Shaping a minibinder around a loop tryptophan of a DUF669 protein

A tryptophan, set just after a proline in a loop, was the most distinctive residue of the binding site on this bacterial DUF669 domain-containing protein. The binder was a helical minibinder of 81 residues. All structures and binding outcomes described here were computed, not measured.

Target sequence: MAIIAKDNRKEFTPAPEGLHQAVCVDVVDLGLQATPWGEKQKVDIRWQIDQADPASGRQFMTTKRYTLSLNEKATLRQHLEAWRGKKFTAEELQGFDLEKLIGVNCQIQIVQEISDQGRIYANVQAIVPLGKGMTKIRPSEDYVRVVDRAKADQHGTTQPDEEVAPF

Starting binder: SAEAARTRRMLRQQIQALINPDDDFLKKFEKAAGSPAGGRRLRRRILPEARRLRRQLQAATTREALEEVYRQNRRLVRQVQ

Here is the predicted structure of the unmutated complex.
């Protein structure tokens, strides 16, 4: 199997620790994955925070991977209920469209952690609603959703987050 | 073979979930150990074993080697269930 290494001039600096205003910019379906606890549907939620990375001039981003479940103890449910400030109703638990989160503001508590590769990454520890009096922010205009990168790459006209380095 | 390729993918995904678990899976470590601190200690003990299995999987070129990784992965998973 060929493994292509490249000199990747990467703008990846983890978002700083602390409580930040954030806006959801993407929800990425990762499909079914095998786990020690059975096959689980996985999803990434991505946020931009209200602070720009001085190295790139782009808003810091963070991503959190969830098991796609609204079961009572599921982290996704707990985070979404904390985000909205209220519990899901029985009707909402029949189905909730995560695409509705795109553009919605919140505050996220970021803790920097060390990955299995020894790198520092930003983890979303908690989510709370946007505070009273806080001005909403919008996703930056230069953000391209993961689902749209595949289509744009077909035409070769988009600049994906290629600095996060596919192989 | 196609079956071997599927087994490799399944094992890679399961082992990687032990190495870099999401928050729901971290709760599994806490439950198995009986406390958040215990869960962190259990994860710390499991991590080098899971990394060794990842290397073994990458080196496994025979059916016998792949089956050994499968068996060792099942033993490792039992420690966190």
């Amino acid at each position: 199997m060929a493994i292509i290494a490249k000199d990747n001039r990467k703008e990846f600096t983890p978002a700083p620790e602390g409580l930040h205003q954030a806006v959801c910019v993407d929800v990425v379906d990762l499909g079914l994955q095998a786990t020690p606890w059975g096959e689980k549907q996985k999803v990434d939620i991505r946020w931009q925070i209200d602070q720009a990375d001085p190295a790139s001039g782009r808003q810091f981003m963070t991503t959190k991977r969830y098991t796609l479940s609204l079961n009572e103890k599921a982290t996704l449910r707990q985070h979404l209920e904390a985000w909205r400030g209220k519990k899901f109703t029985a009707e909402e638990l029949q189905g909730f469209d995560l695409e509705k989160l795109i553009g919605v503001n919140c505050q996220i508590q970021i803790v920097q952690e060390i990955s299995d590769q020894g790198r520092i990454y930003a983890n979303v520890q908690a989510i709370v609603p946007l505070g009273k009096g806080m001005t909403k922010i919008r996703p930056s205009e230069d953000y391209v959703r993961v689902v749209d990168r595949a289509k744009a790459d077909q035409h070769g006209t988009t600049q994906p987050d290629e600095e996060v380095a596919p192989f | 073979s196609a079956e071997a390729a599927r087994t490799r993918r399944m094992l890679r995904q399961q082992i990687q979930a032990l190495i870099n678990p999401d928050d729901d899976f971290l709760k599994k470590f806490e439950k198995a150990a009986g406390s958040p601190a215990g869960g962190r200690r259990l994860r710390r003990r499991i991590l080098p074993e899971a990394r060794r299995l990842r290397r073994q999987l990458q080196a496994a070129t025979t059916r016998e080697a792949l089956e050994e990784v499968y068996r060792q992965n099942r033993r490792l998973v039992r420690q966190v269930q």

At the start, the binder's first helix lay along the target's Q33 to P36. Its second helix met the target's W37, K64 and T75, its third reached the target's D116, and its fourth rested on the target's P36 and W37. Each mutant was made from the running best and compared with it.

The mutant F25Q/Q81Y made predicted binding much stronger. In the second helix, F25 had lain against the target's T35, W37, K40 and K42, whereas Q25 touched only W37. At the binder's C-terminus, Y81 exchanged a hydrogen bond to the target's P36 backbone for contact with W37. The binder's D24 replaced D22 in bonding to the target's T67, now through that residue's backbone, and the binder's V80 backbone bonded to W37. A polar glutamine may have suited the lysine-lined spot better than phenylalanine, though neither edit was tested alone. This became the running best.

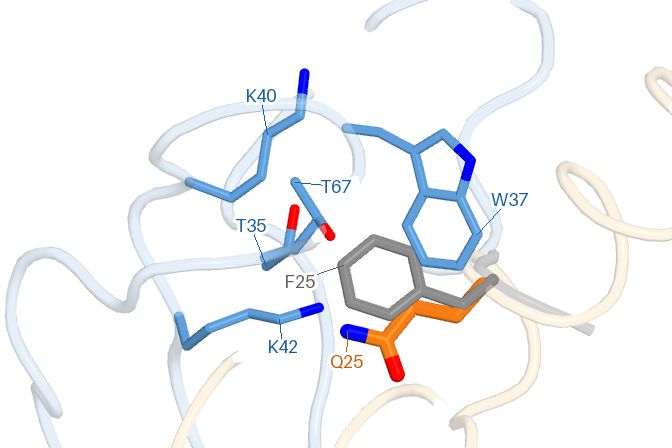
F25Q near the target's T35, W37, K40 and K42, with the old side chain gray, the new one orange and target residues blue. Here and below, any dashes link polar atoms that lie close in one sampled model; only those that persist from model to model count as bonds in the text.

With R12N/F29I/R54K, computed binding went down. Position 12 in the first helix had no lasting contact either way, and I29, like F29, lay against the target's W37. The clearest loss was in the third helix, where K54 did not keep the salt bridge from R54 to the target's D116. Lysine has the same charge as arginine but lacks its broad guanidinium group, which may have mattered.

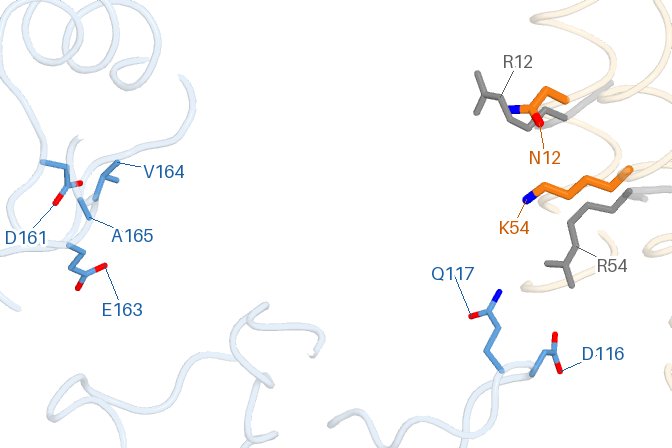
R12N and R54K with the target's D116, Q117 and E163.

A17G/D22L/Q58T was predicted to impair binding severely, and the binder could no longer be placed reliably. D22, in the loop before the second helix, had formed a salt bridge with the target's K42, which leucine cannot do. A17 had only grazed the target's P36 and Q58 had no regular partner, although glycine and threonine could have weakened their helices.

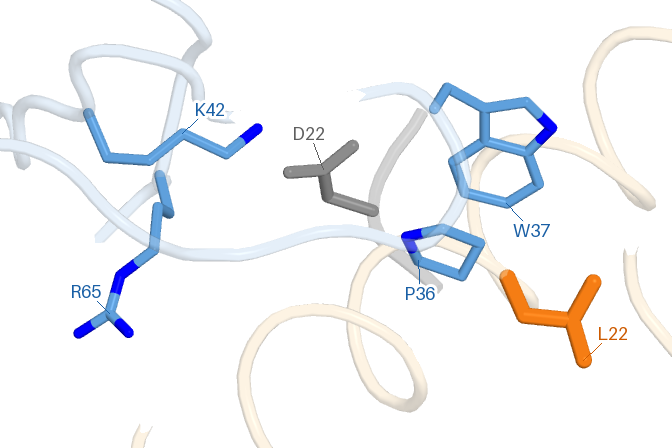
D22L overlaid on the running best's pose, near the target's W37, K42 and R65.

Predicted binding was much weaker for Q13N/D24N/K28R, which also gave no dependable model of the complex. Q13 had hydrogen-bonded to the target's Q33 and the backbone of A34, and asparagine may have been too short to do so. D24N removed the charge from a side chain bonded to the target's T67 and T75. K28R kept a positive charge beside the target's K40.

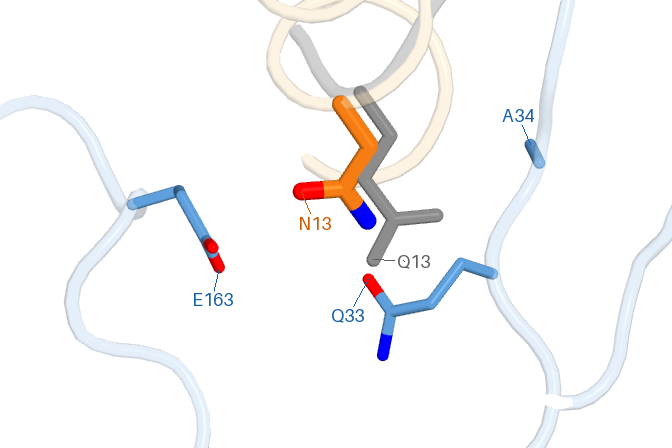
Q13N overlaid on the running best's pose, near the target's Q33 and A34.

Q13V/L18I/D24H sent computed binding sharply down and left the binding position uncertain. Valine had no side-chain group to continue Q13's hydrogen bonds, and histidine put a ring where the compact D24 had met the target's T67 and T75. L18I changed the shape of a first-helix residue resting on the target's P36. Their effects could not be separated here.

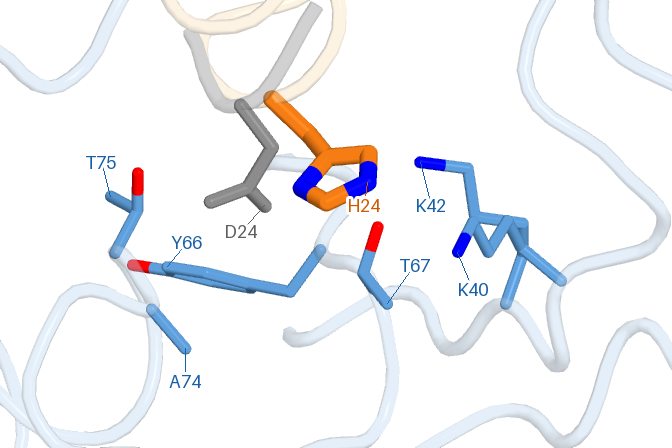
D24H overlaid on the running best's pose, near the target's T67, A74 and T75.

R12W/K27D was expected to hurt badly, with no convincing placement of the binder. R12 had no stable partner, but K27, in the second helix, had hydrogen-bonded to the target's K73 backbone, T75 and Q78. A short, negative aspartate cannot donate hydrogen bonds as lysine does, making K27D the likelier cause.

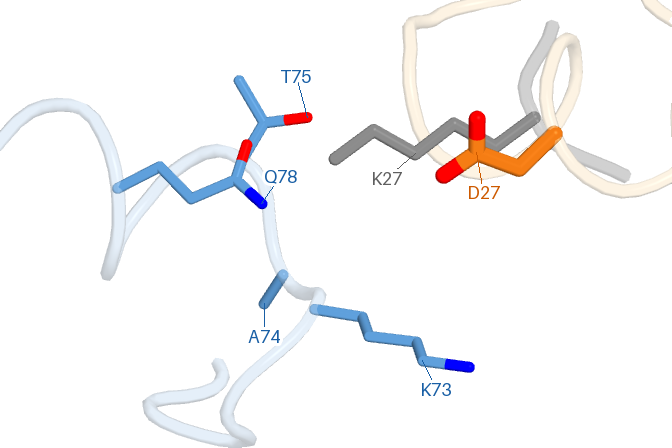
K27D overlaid on the running best's pose, near the target's K73, T75 and Q78.

For F29T/Q58V, computed binding fell steeply and no reliable arrangement emerged. F29 had lain against the target's W37, and threonine offered much less nonpolar surface. Position 58 was not a regular contact, but both new residues branch at the beta carbon, which helices tolerate poorly, so the binder's fold may also have suffered.

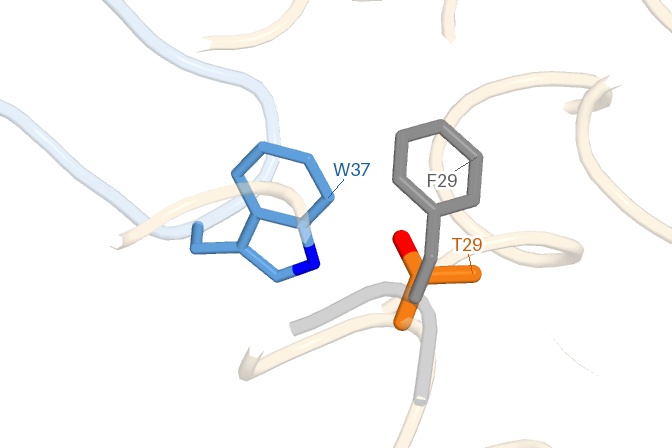
F29T overlaid on the running best's pose, beside the target's W37.

D23E/Y81Q made predicted binding much weaker. E23, at the start of the second helix, kept the salt bridge to the target's K64 and the contact with T75. Q81 gave up the target's W37 and returned to the P36 backbone. The binder's D24 and K27 lost their bonds to the target's T67 backbone and Q78, respectively, so the longer glutamate may have disturbed its neighbors.

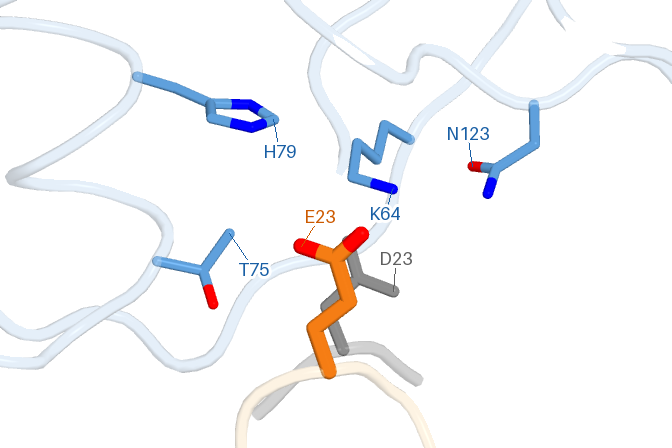
D23E with the target's K64, T75, H79 and N123.

Q14S/K27P was predicted to impair binding greatly, and the model could not settle on a complex. Q14 had stretched along the target's A34, T35 and P36, bonding to the T35 backbone, a span serine could hardly cover. Proline removed the amine with which K27 reached the target's K73, T75 and Q78, and probably strained the second helix.

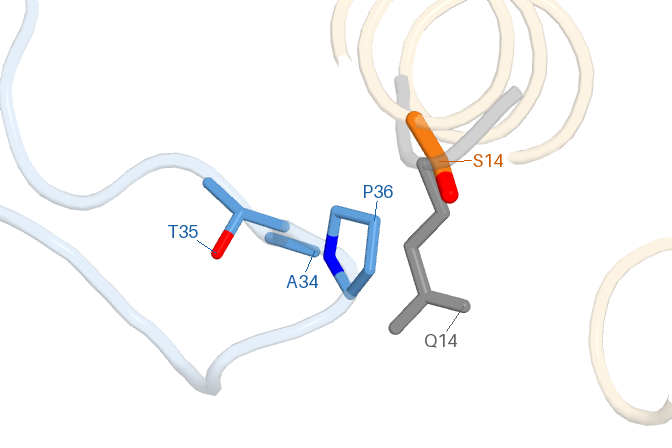
Q14S with the target's A34, T35 and P36.

Computed binding went far down with D24E/Q25N/R51N. E24 still touched the target's T67 but lost the hydrogen bonds to T67 and T75, suggesting that the same charge on a longer side chain was not enough. N25 stayed against the target's W37. In the third helix, N51 let go of the target's D116 and only brushed Q117. The binder's I19 also left D116, while its L47 moved in.

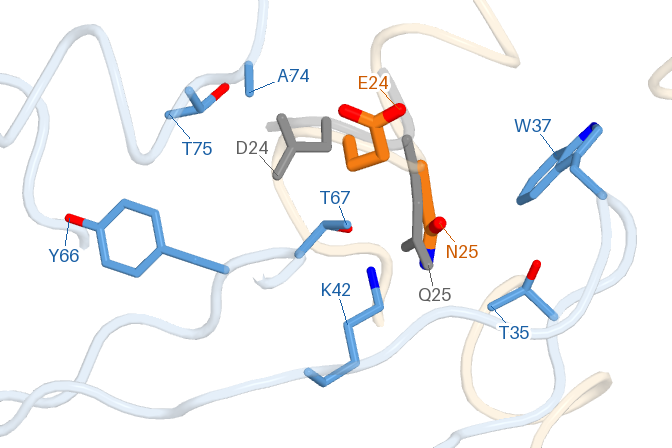
D24E and Q25N with the target's W37, K42, T67 and T75.

R12I/R51M/R54T was expected to hurt greatly and yielded no trustworthy binding position. R51 had bonded to the backbone of the target's D116 and R54 to its carboxylate. Together with the edit at the noncontacting position 12, this removed much positive charge, plausibly including attraction to that acidic loop.

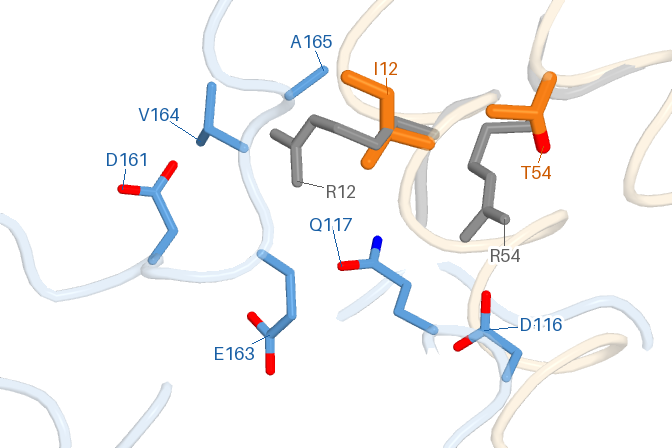
R12I and R54T overlaid on the running best's pose, near the target's D116, Q117 and E163.

With I19L/G38A/Y81Q, computed binding went up. L19, at the end of the first helix, lay against the target's D116 as I19 had, and the binder's N20 gained a hydrogen bond to that aspartate. A38 made no lasting contact, but alanine may have steadied the third helix. Q81 again traded the target's W37 for the P36 backbone, so tyrosine was dispensable here, which cast suspicion on D23E in the earlier pair. All three edits were carried forward.

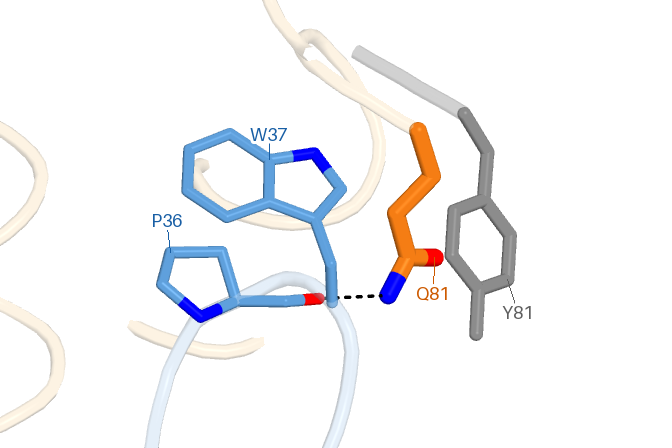
Y81Q with the target's P36 and W37.

L18I/R51E left predicted binding about the same. I18 only grazed the target's P36, which the binder's V80 now touched. E51 made no lasting contact, and the binder's L19, N20 and R54 all lost their contacts with the target's D116. The binder's R43 formed a salt bridge to D116 instead and may have compensated. The running best was kept.

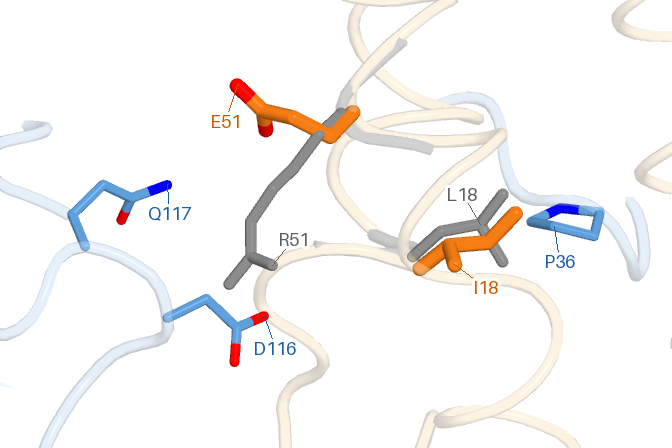
L18I and R51E with the target's P36, D116 and Q117.

Predicted binding was far weaker with A17W/D24H, and the binder's placement was again unreliable. Tryptophan added great bulk where A17 had just brushed the target's P36 and W37. Histidine once more displaced the aspartate bonded to the target's T67 and T75. Every replacement of D24 had accompanied a large predicted loss, although always alongside other edits.

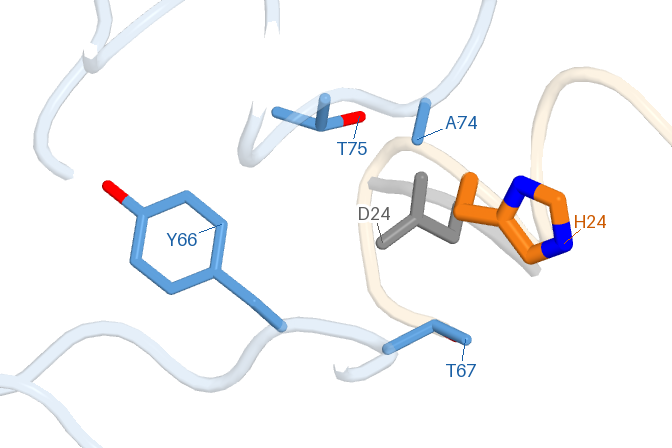
D24H overlaid on the running best's pose, near the target's Y66, T67 and T75.

K28V/V77A was predicted to impair binding. V28 stayed on the target's W37 and removed the like charge near K40, while A77 in the fourth helix still touched the target's P36. The binder's Q81 lost its bond to the P36 backbone, but its Q16 and L18 gained contacts with the target's F167 and W37, respectively. Smaller side chains may have covered the loop less well, though the contacts gave no clear explanation.

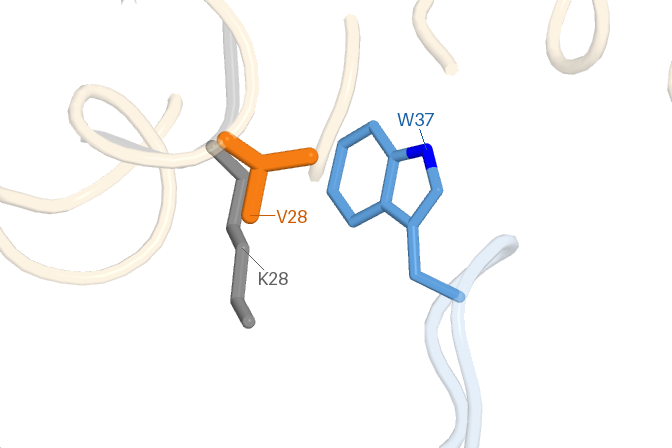
K28V beside the target's W37.

Q13E/F29A brought computed binding down. E13 kept the bond to the target's A34 backbone but lost the one to Q33, and A29 scarcely reached the target's W37. The first helix also loosened in places, with M10, Q14 and L19 losing contact with the target's A34, P36 and D116, respectively. New bonds from the binder's D22 to the target's T67 apparently did not compensate.

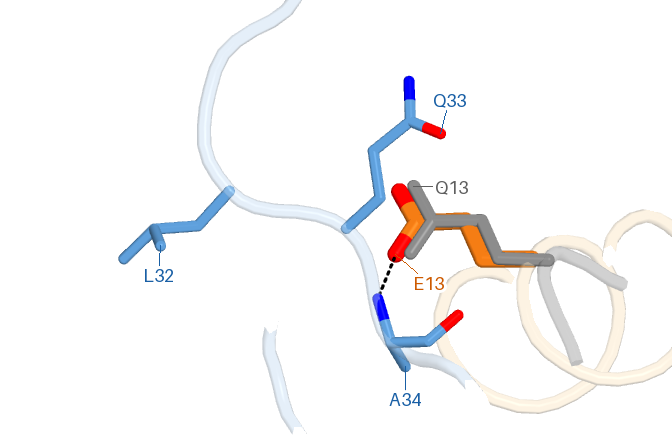
Q13E with the target's L32, Q33 and A34.

L26R/K28E was expected to help. L26 in the second helix had no regular partner, whereas R26 formed a salt bridge with the target's E113 and a hydrogen bond with Y121. E28 kept the contact with the target's W37 and no longer set a positive charge beside K40. Both edits plausibly improved the match of charges, though their shares were unknown. This mutant became the running best.

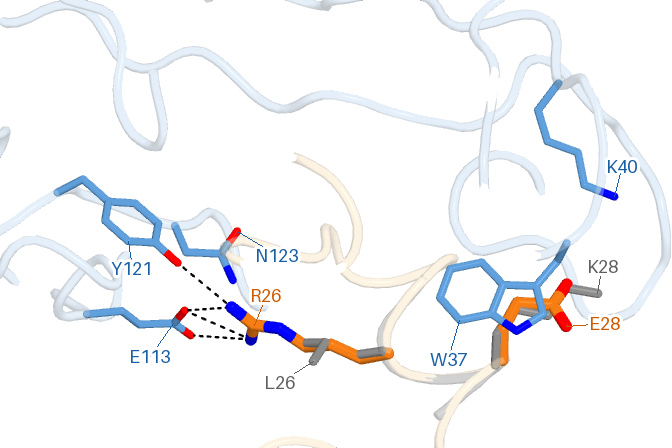
L26R and K28E with the target's W37, K40, E113 and Y121.

K27R/R54K made predicted binding weaker. R27 kept the bond to the target's K73 backbone but lost those to T75 and Q78. K54 again failed to hold the salt bridge to the target's D116 and only skimmed Q117. Both edits preserved charge, so side-chain shape and hydrogen-bond geometry probably mattered.

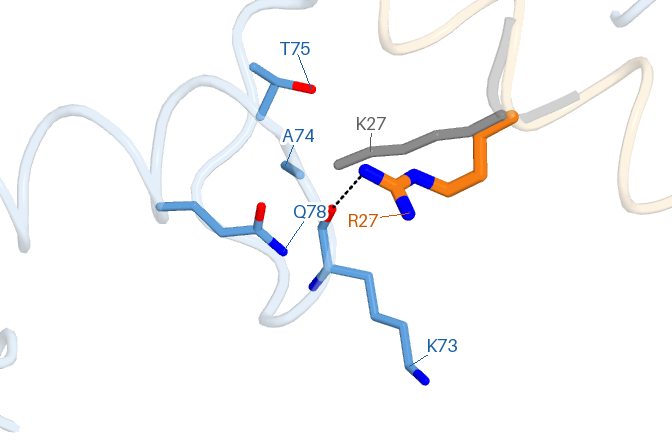
K27R with the target's K73, A74, T75 and Q78.

The best design overall was therefore the L26R/K28E mutant. It differed from the start by I19L/F25Q/L26R/K28E/G38A, with position 81 back to glutamine, and its predicted binding was much stronger, with a confidently modelled interface.

Final binder: SAEAARTRRMLRQQIQALLNPDDDQRKEFEKAAGSPAAGRRLRRRILPEARRLRRQLQAATTREALEEVYRQNRRLVRQVQ

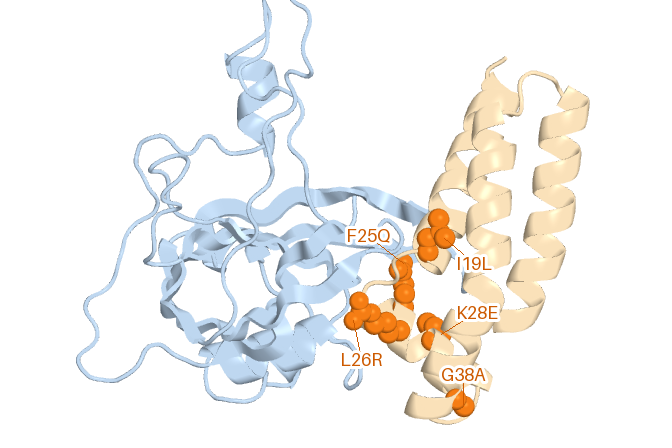
The final complex, with the target pale blue, the binder pale orange and side chains that differ from the start as orange spheres.

The predictions favored a binder that surrounded the target's P36 and W37 with nonpolar side chains, such as L18, F29, V77 and V80, and ran long hydrogen-bonding glutamines, Q13 and Q14, along the target's Q33 to T35. Near the target's K40 and K42, the favored designs had glutamine at binder position 25 and glutamate at 28.

They also favored a closely matched polar stretch in and just before the second helix: aspartates at 22 and 23 for the target's K42 and K64, aspartate at 24 for T67 and T75, arginine at 26 for E113 and Y121, and lysine at 27 for K73, T75 and Q78. The target's D116 was served by the binder's L19, N20, R51 and R54, although another arginine appeared able to stand in.

Since edits came in groups, these preferences were inferences. The predictions argued against replacing D24 or K27, shrinking F29, putting proline or glycine into the contacting helices, and assuming that a side chain of the same charge would make the same bonds.